The target is YoeB, a putative bacterial mRNA interferase: MTNSHKWTRIAWSDYQYWCYRSRKTQIFINQLIKNAEKTPTNGLGKPEKLVGSLTGLWSRKIDTTNRLIYAVKEGHLIIISCRYHLKPRVSFMSPPRFRN

The starting binder is a nanobody, numbered sequentially along its chain: QVQLQESGGGLVQPGGSLRLSCAASGFTFGDYYMSWVRQAPGEGREWVSSIFGDDDDTFYAKSVKGRFTIARDNVKNTLYLLMDSLKSDDTAVYYCAKIDFRPYRPRISWGQGTQVTVSS

Here is the predicted structure of the unmutated complex.
């Protein structure tokens, strides 16, 4: 059995929240992760490449208020968050912005 | 209260090496997404490298992959950037950043920066 993804502690805590609160959401998150393992930059959940301070990360829509945030590393995904972040922009209250 | 303090910058010749440090207080590195970001004169900030998770997974911008190494020491609560094969294009102020994904919106804490100058 090949493990194609890893969880950060924050992401695992988010996932446990969904396991207890909403089976429908848990199942959809599993589908998003499975799809992202096959096609990391395309597919289910309207994948978006993040910018600014979040450059190097990807986002997929879970629902109107929640996103799956992940990084793609050779041969696997690293799941960073799966709760909150309507459109996860780092606060750019600081004047400079990252260029992509 | 989170404080990040960078050090280790300086003047170096092309092909040279430097080690940057970022001392952290007020939190344990743990599951935080830690990054190095640089800003060259007249440019926007450019992401350089990140490290996170218990396995210390690392990520690099294409421009530095193979030359730079990000690492951390959880005992000293210090983040490092080991820079080898430095080029003039690497001249910038280097910032340490912590990204916290727990809040409803991600929150970034920035250090003050340390200057790296690569000049012959």
């Amino acid at each position: 059995m090949t493990n194609s993804h890893k969880w950060t502690r924050i992401a695992w805590s988010d996932y446990q929240y969904w396991c207890y609160r909403s089976r429908k959401t848990q199942i959809f998150i599993n589908q998003l992760i499975k799809n992202a393992e096959k096609t990391p930059t395309n597919g289910l959940g309207k994948p978006e490449k993040l910018v600014g301070s979040l450059t190097g990360l990807w986002s997929r829509k879970i629902d109107t208020t929640n996103r799956l945030i992940y990084a793609v590393k050779e041969g696997h995904l690293i799941i960073i968050s799966c709760r909150y972040h309507l459109k996860p922009r780092v606060s750019f209250m600081s004047p400079p912005r990252f260029r992509n | 209260q989170v404080q990040l303090q960078e050090s280790g910058g300086g003047l170096v010749q092309p092909g040279g090496s430097l080690r940057l440090s970022c001392a952290a207080s007020g939190f344990t590195f743990g599951d935080y997404y830690m990054s190095w970001v640089r800003q060259a004169p007249g440019e926007g900030r450019e992401w350089v490298s990140s490290i996170f998770g218990d396995d210390d997974d690392t990520f690099y911008a294409k421009s530095v992959k193979g030359r730079f190494t990000i690492a951390r020491d959880n005992v000293k609560n210090t983040l490092y950037l080991l820079m080898d094969s430095l080029k003039s294009d690497d001249t910038a102020v280097y910032y340490c950043a912590k990204i916290d994904f727990r809040p409803y919106r991600p929150r970034i804490s920035w250090g003050q920066g340390t200057q790296v100058t690569v000049s012959s």

The site centres on a hydrophobic patch formed by the target's Leu54, Leu57, Ile69, Ile78 and Ile80, which the binder covers with Tyr33, Phe52, Phe59 and Phe101. On one side, aspartates from CDR1 and CDR2 pair with the target's Lys6, Arg9 and Lys73. On the other, CDR3 lies along the target loop from Tyr84 to Leu86. Nothing here is measured in a laboratory: structures and outcomes alike are computed predictions. Each candidate is made from, and compared with, the best design so far, called the incumbent.

## Candidate 1: position 104

Summary for Tyr104→Trp: a neutral change in the prediction. Tryptophan keeps the main-chain hydrogen bonds to target His85 and still rests against Tyr84, but leaves Leu86. The larger ring appears to add nothing, and the starting design stays.

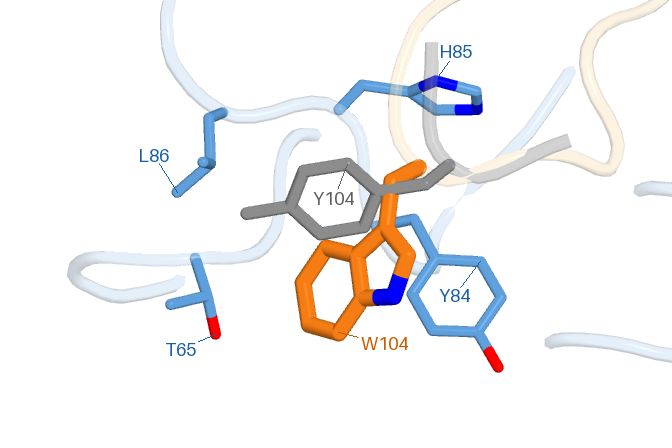
Tyr104→Trp beside target Tyr84, His85 and Leu86, with the old side chain gray, the new one orange and the target's residues blue. Throughout, dashed lines are the polar contacts of just the one model drawn; the discussion ignores those that don't recur across predictions.

## Candidate 2: positions 29 and 33

Together, Phe29→Val and Tyr33→Phe seem to hurt predicted binding. No reliable complex emerges, so the new contacts are unknown. Tyr33 lies against target Leu57 and Ile80 in the incumbent, while Phe29 has no lasting target contact and may instead support CDR1 from within.

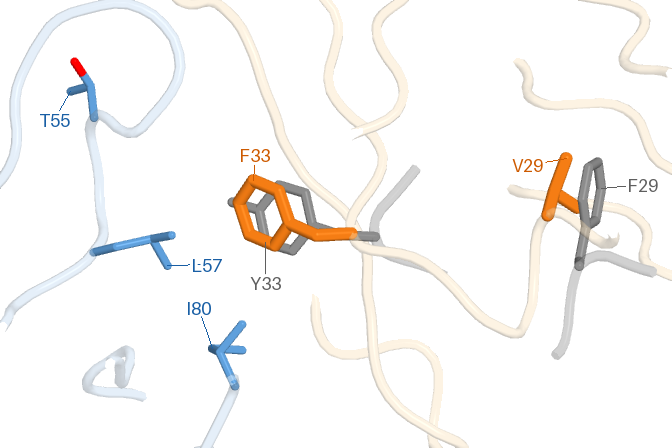
Tyr33→Phe and Phe29→Val, with target Thr55, Leu57 and Ile80.

## Candidate 3: positions 54 and 108

Our calculations indicate that Asp54→Glu with Ile108→Glu favors complex formation. Position 54 gives up its salt bridge to target Arg9, while Glu108 keeps isoleucine's contact with target Ser53 and adds a hydrogen bond to it. A carboxylate suits a serine hydroxyl, though this pairing cannot apportion the credit. Both changes enter the incumbent.

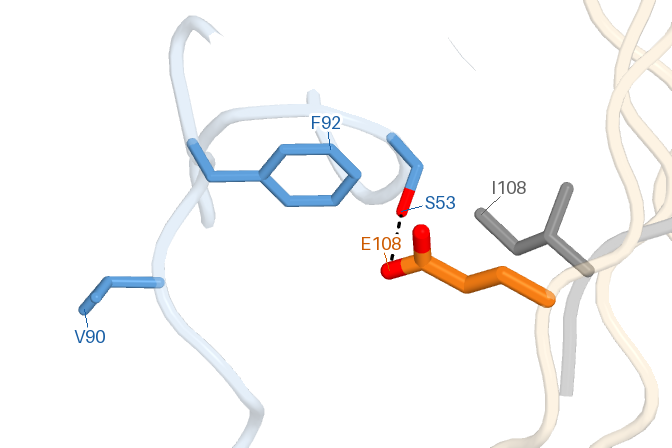
Ile108→Glu with target Ser53, Val90 and Phe92.

## Candidate 4: position 104

Summary for Tyr104→Pro: a predicted setback. Proline still meets target Tyr84, but loses Leu86 and the main-chain hydrogen bonds to His85. The binder's Phe101 also withdraws from target Ile69 and His85. Proline's constrained backbone probably alters how this stretch of CDR3 sits.

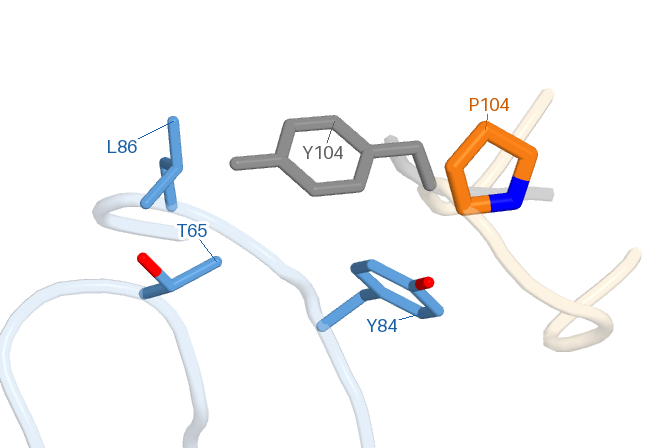
Tyr104→Pro with target Thr65, Tyr84 and Leu86.

## Candidate 5: positions 52, 55 and 104

The combination of Phe52→Arg, Asp55→Thr and Tyr104→His seems to hurt predicted binding severely, and the binder cannot be placed with confidence. In the incumbent, Phe52 covers target Thr8, Ala71, Ile78 and Ile80, Asp55 pairs with target Lys6, and Tyr104 lines the target's His85 loop. Putting a charged arginine on a largely nonpolar surface is a plausible cause, but is not tested alone.

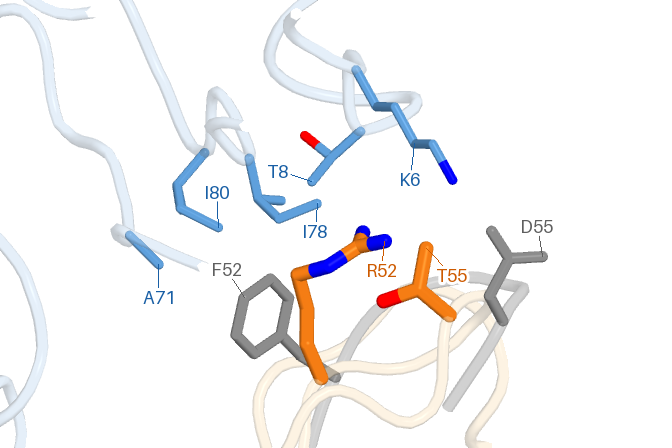
Phe52→Arg and Asp55→Thr with target Lys6, Thr8, Ala71, Ile78 and Ile80.

## Candidate 6: positions 33, 104 and 107

Our calculations indicate that Tyr33→Phe, Tyr104→Pro and Arg107→Ser together disfavor complex formation. The binder shifts, and positions 101 and 104 both lose their hydrogen bonds to target His85, recalling the disruption from proline alone. Phe33 keeps target Leu57 but cannot hydrogen-bond to the target's Thr55 backbone. Position 107 has no stable contact either way.

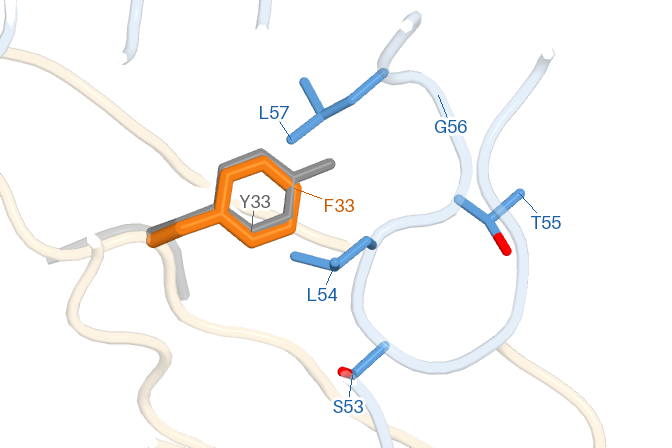
Tyr33→Phe with the target segment from Ser53 to Leu57.

## Candidate 7: positions 54, 57 and 99

Summary for Glu54→Gln, Asp57→Asn and Ile99→Glu: a large predicted setback, with no dependable structure. Glu54 only grazes target Arg9 in the incumbent, but Asp57 forms salt bridges with target Lys6 and Lys73, and Ile99 sits against target Ser53 and Leu54. Removing charge beside the lysines, or adding it beside the leucine, could each be costly.

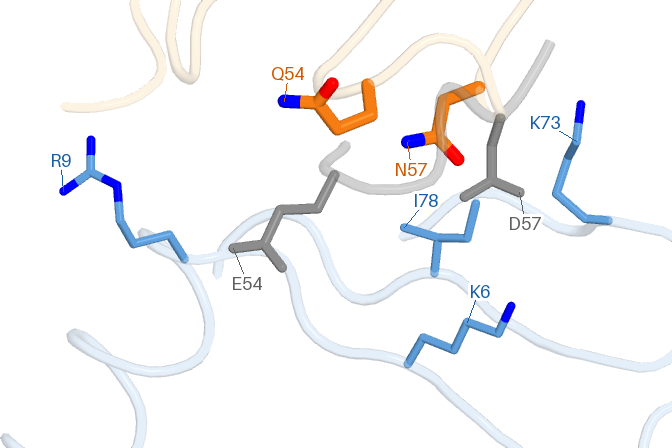
Asp57→Asn and Glu54→Gln with target Lys6, Arg9, Lys73 and Ile78.

## Candidate 8: position 102

The Arg102→Ser change seems to hurt predicted binding greatly. Arginine lies against target Ile10, whereas serine yields no trustworthy complex. One contact hardly explains so large an effect, so arginine's charge or its influence on the loop may matter along with its reach.

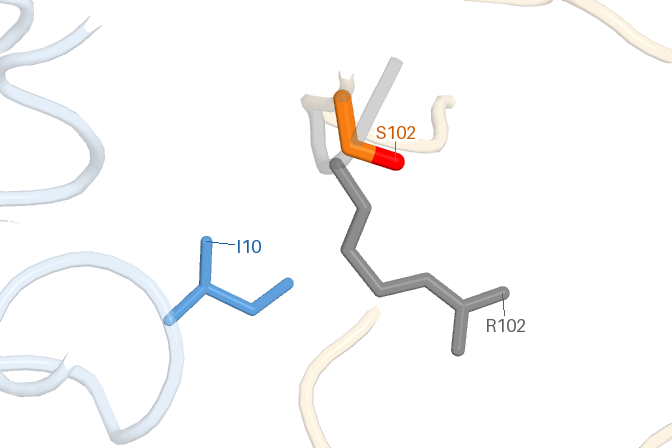
Arg102→Ser with target Ile10.

## Candidate 9: positions 50, 52 and 101

Our calculations indicate that Ser50→Thr, Phe52→Val and Phe101→Tyr jointly disfavor binding. Thr50 merely brushes target Thr55, and Val52 keeps target Ile78 and Ile80 while losing Thr8 and Ala71. Tyr101 loses target Leu57, Ile69, Ile80 and Ser81, along with the hydrogen bond to His85, which suggests that its hydroxyl fits this nonpolar pocket poorly. A new salt bridge from binder Arg102 to target Asp14 does not compensate.

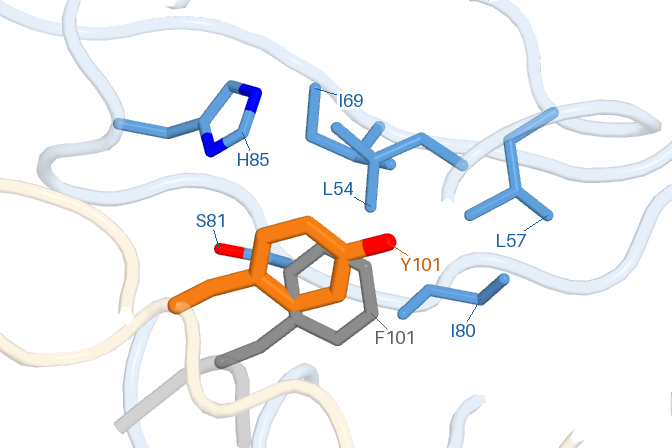
Phe101→Tyr with target Leu54, Leu57, Ile69, Ile80, Ser81 and His85.

## Candidate 10: position 33

Summary for Tyr33→Phe alone: a neutral change, as computed. The ring stays on target Leu57, and the lost hydrogen bond to the target's Thr55 backbone appears dispensable. This points toward Phe29→Val as the liability in candidate 2, although the background differs.

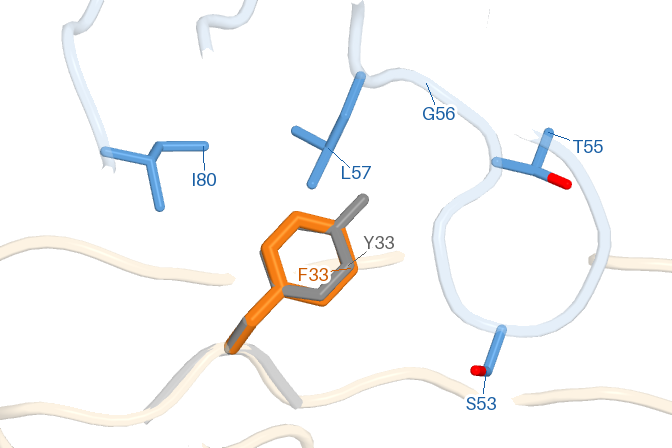
Tyr33→Phe with target Thr55, Leu57 and Ile80.

## Candidate 11: positions 30, 33 and 52

Together, Gly30→Asp, Tyr33→Phe and Phe52→Ile seem to help predicted binding. Asp30 forms a salt bridge with target Arg9 where glycine has no lasting contact, and Phe33 remains on target Leu57. Ile52 covers less than phenylalanine but retains target Ile78 and Ile80, natural partners for a branched aliphatic group. The source of the gain is not isolated, and all three changes are carried forward.

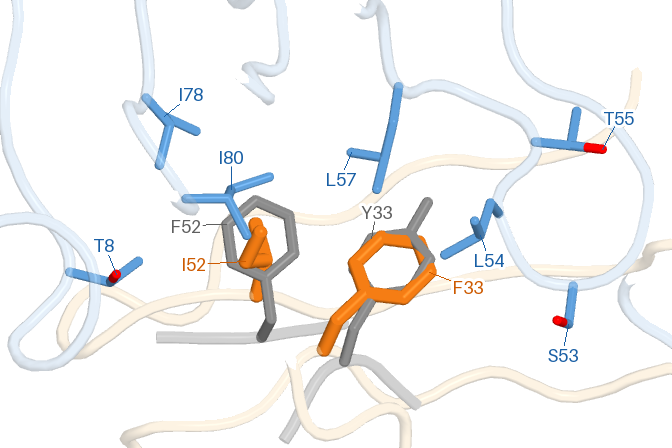
Phe52→Ile and Tyr33→Phe with target Thr55, Leu57, Ile78 and Ile80.

## Candidate 12: positions 103 and 104

Our calculations indicate that Pro103→Gly with Tyr104→Pro is neutral toward complex formation. Position 103 only skims the target in either form. Pro104 gives up packing against target Tyr84 and Leu86, yet here keeps the main-chain hydrogen bond with His85. A flexible glycine next door may let the loop accommodate proline.

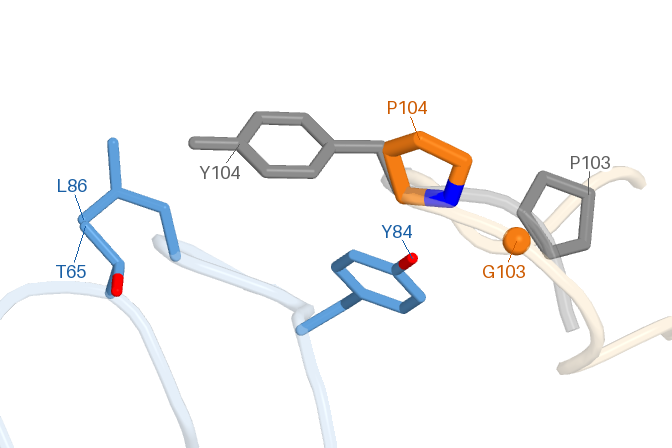
Tyr104→Pro and Pro103→Gly with target Thr65, Tyr84 and Leu86.

## Candidate 13: positions 33 and 55

Summary for Phe33→Tyr with Asp55→Glu: a predicted setback. Tyr33 regains its hydrogen bond to target Thr55, and Glu55 preserves the salt bridge to target Lys6, so the local contacts do not explain the result. Farther away, binder Asp30 and Trp110 lose their respective contacts with target Arg9 and Pro95, which may or may not contribute.

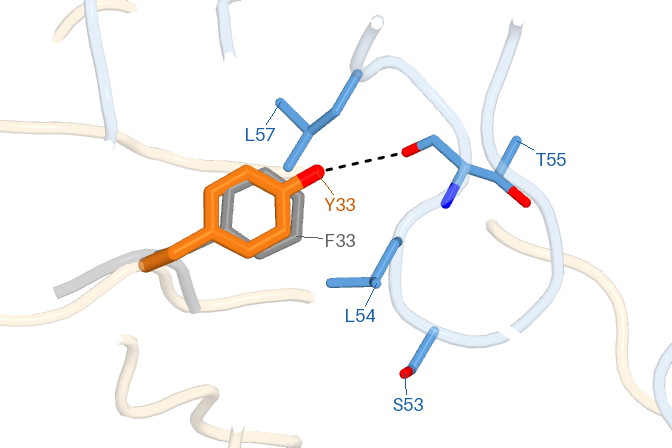
Phe33→Tyr with target Ser53, Leu54, Thr55 and Leu57.

## Candidate 14: positions 103 and 104

Pairing Pro103→Gly with Tyr104→Lys seems to do nothing to predicted binding. Lysine loses target Leu86 but keeps Tyr84 and the main-chain bond to His85, while binder position 103 remains peripheral. Binder Ile52 also slips off target Ile78 without evident cost.

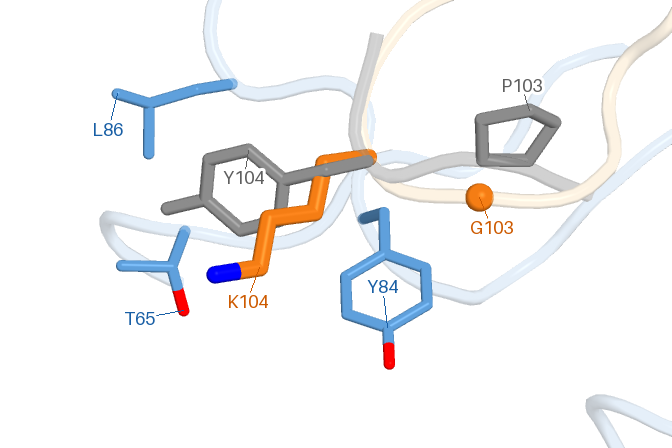
Tyr104→Lys and Pro103→Gly with target Thr65, Tyr84 and Leu86.

## Candidate 15: position 107

Our calculations indicate that Arg107→Leu is neutral toward complex formation. Neither side chain engages the target consistently, which probably explains why exchanging a charge for a hydrocarbon matters so little.

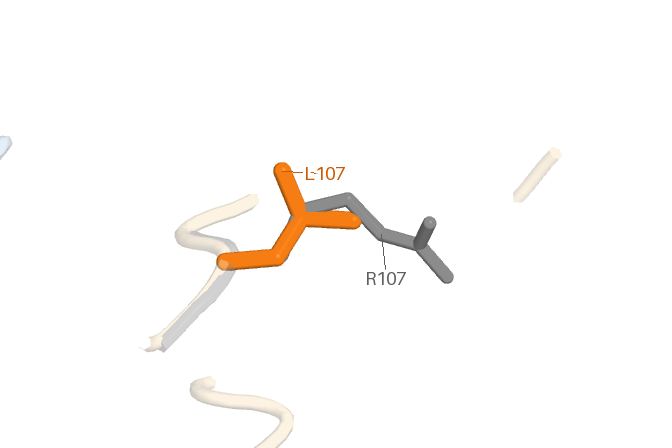
Arg107→Leu, with no target residue near enough to be drawn.

## Candidate 16: position 55

Summary for Asp55→Thr: a predicted improvement, which joins the incumbent. Threonine trades the salt bridge with target Lys6 for glancing contact with Lys6 and Ile78. Its neighbour Glu54 now rests on target Thr8 and hydrogen-bonds to the Arg9 backbone, and binder Ile99 gains target Ser53. Meanwhile binder Asp30 and Asp31 lose contacts with target Arg9, and Trp110 leaves target Pro95. Better seating of CDR2 may outweigh these losses.

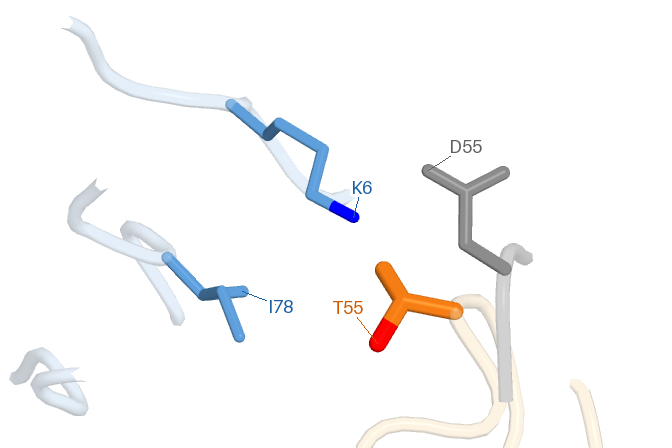
Asp55→Thr with target Lys6 and Ile78.

## Candidate 17: position 104

The Tyr104→Lys change seems to leave predicted binding unaltered. Again target Leu86 is lost, while contact with Tyr84 and main-chain bonding to His85 persist. New contacts from binder Arg45 and Trp110 to target Ser94 and Pro95 bring no net benefit.

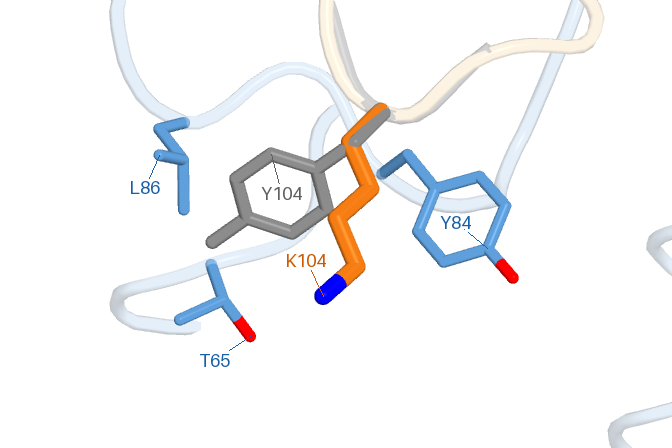
Tyr104→Lys with target Thr65, Tyr84 and Leu86.

## Candidate 18: position 54

Our calculations indicate that Glu54→Asp neither favors nor disfavors the complex, so glutamate stays. Both acids touch target Thr8 and Arg9 and hydrogen-bond to the latter's backbone. This indifference hints that Ile108→Glu supplies the gain in candidate 3, though the surroundings have since changed.

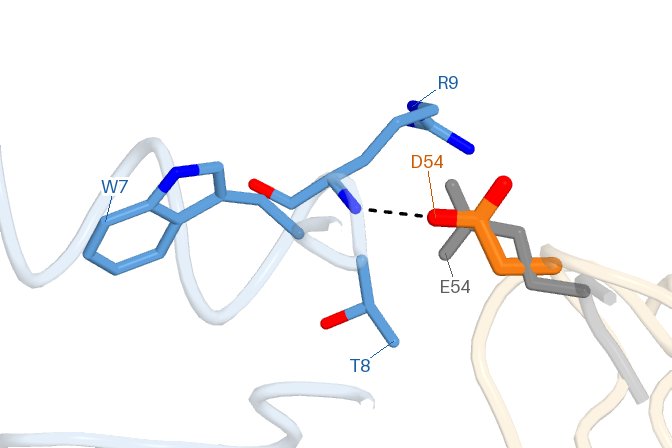
Glu54→Asp with target Trp7, Thr8 and Arg9.

## Candidate 19: positions 35, 57 and 106

Summary for Ser35→Leu, Asp57→Val and Pro106→Asp: a large predicted setback. Leu35 replaces a hydrogen bond to the target's Ser53 backbone with simple packing, Val57 forfeits the salt bridge to target Lys6, and Asp106 loses proline's contact with target His85. The binder shifts, drawing its Ile52 off target Ile78 and its Phe59 off target Ala71 and Lys73. Any of the three changes could be responsible.

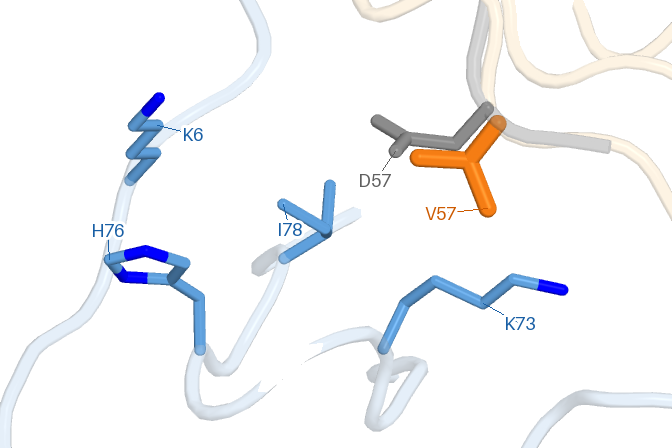
Asp57→Val with target Lys6, Lys73, His76 and Ile78.

## The resulting design

The overall best is candidate 16: QVQLQESGGGLVQPGGSLRLSCAASGFTFDDYFMSWVRQAPGEGREWVSSIIGETDDTFYAKSVKGRFTIARDNVKNTLYLLMDSLKSDDTAVYYCAKIDFRPYRPRESWGQGTQVTVSS

It carries Gly30→Asp, Tyr33→Phe, Phe52→Ile, Asp54→Glu, Asp55→Thr and Ile108→Glu. It fares far better than the starting design in the predictions, and its interface is modelled with confidence.

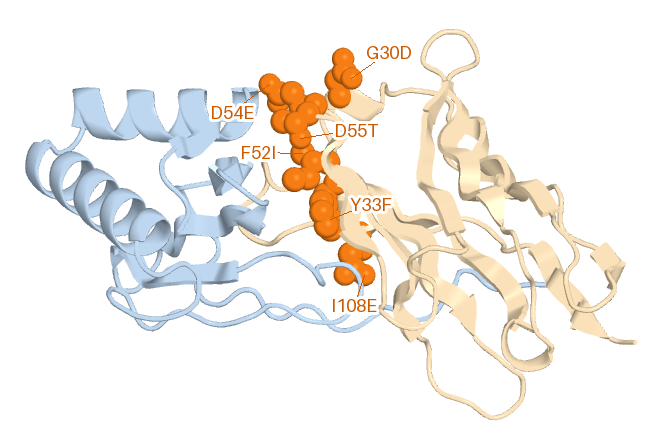
The whole final complex, with the target pale blue, the binder pale orange and the side chains that differ from the start as orange spheres.

## What the target wants

The predictions favor a nonpolar centre. Binder Phe101 fills the pocket around target Leu54, Leu57, Ile69 and Ile80, supported by a ring at binder position 33, Ile99, and a hydrophobic residue such as isoleucine at 52. Candidates placing charge at 52 or 99, or a hydroxyl on the ring at 101, fare worse, though always alongside other changes. Binder Arg102, on target Ile10, is worth keeping, since serine there alone causes a large predicted loss.

At the rim, they favor well-placed polar groups: Asp57 toward target Lys6, either acid at 54 toward the target's Arg9 backbone, and Ser35 and Glu108 toward target Ser53. Both combinations that neutralize Asp57 fare much worse. Yet not every salt bridge pays, for threonine is preferred to aspartate at binder position 55.

Along the target's His85 loop, the predictions favor backbone fit over side-chain identity. Binder position 104 accepts tyrosine, tryptophan or lysine, and proline is tolerated only in the candidate with glycine before it. What to avoid here is a change that pulls the main chain of CDR3 away from its hydrogen bonds with target His85.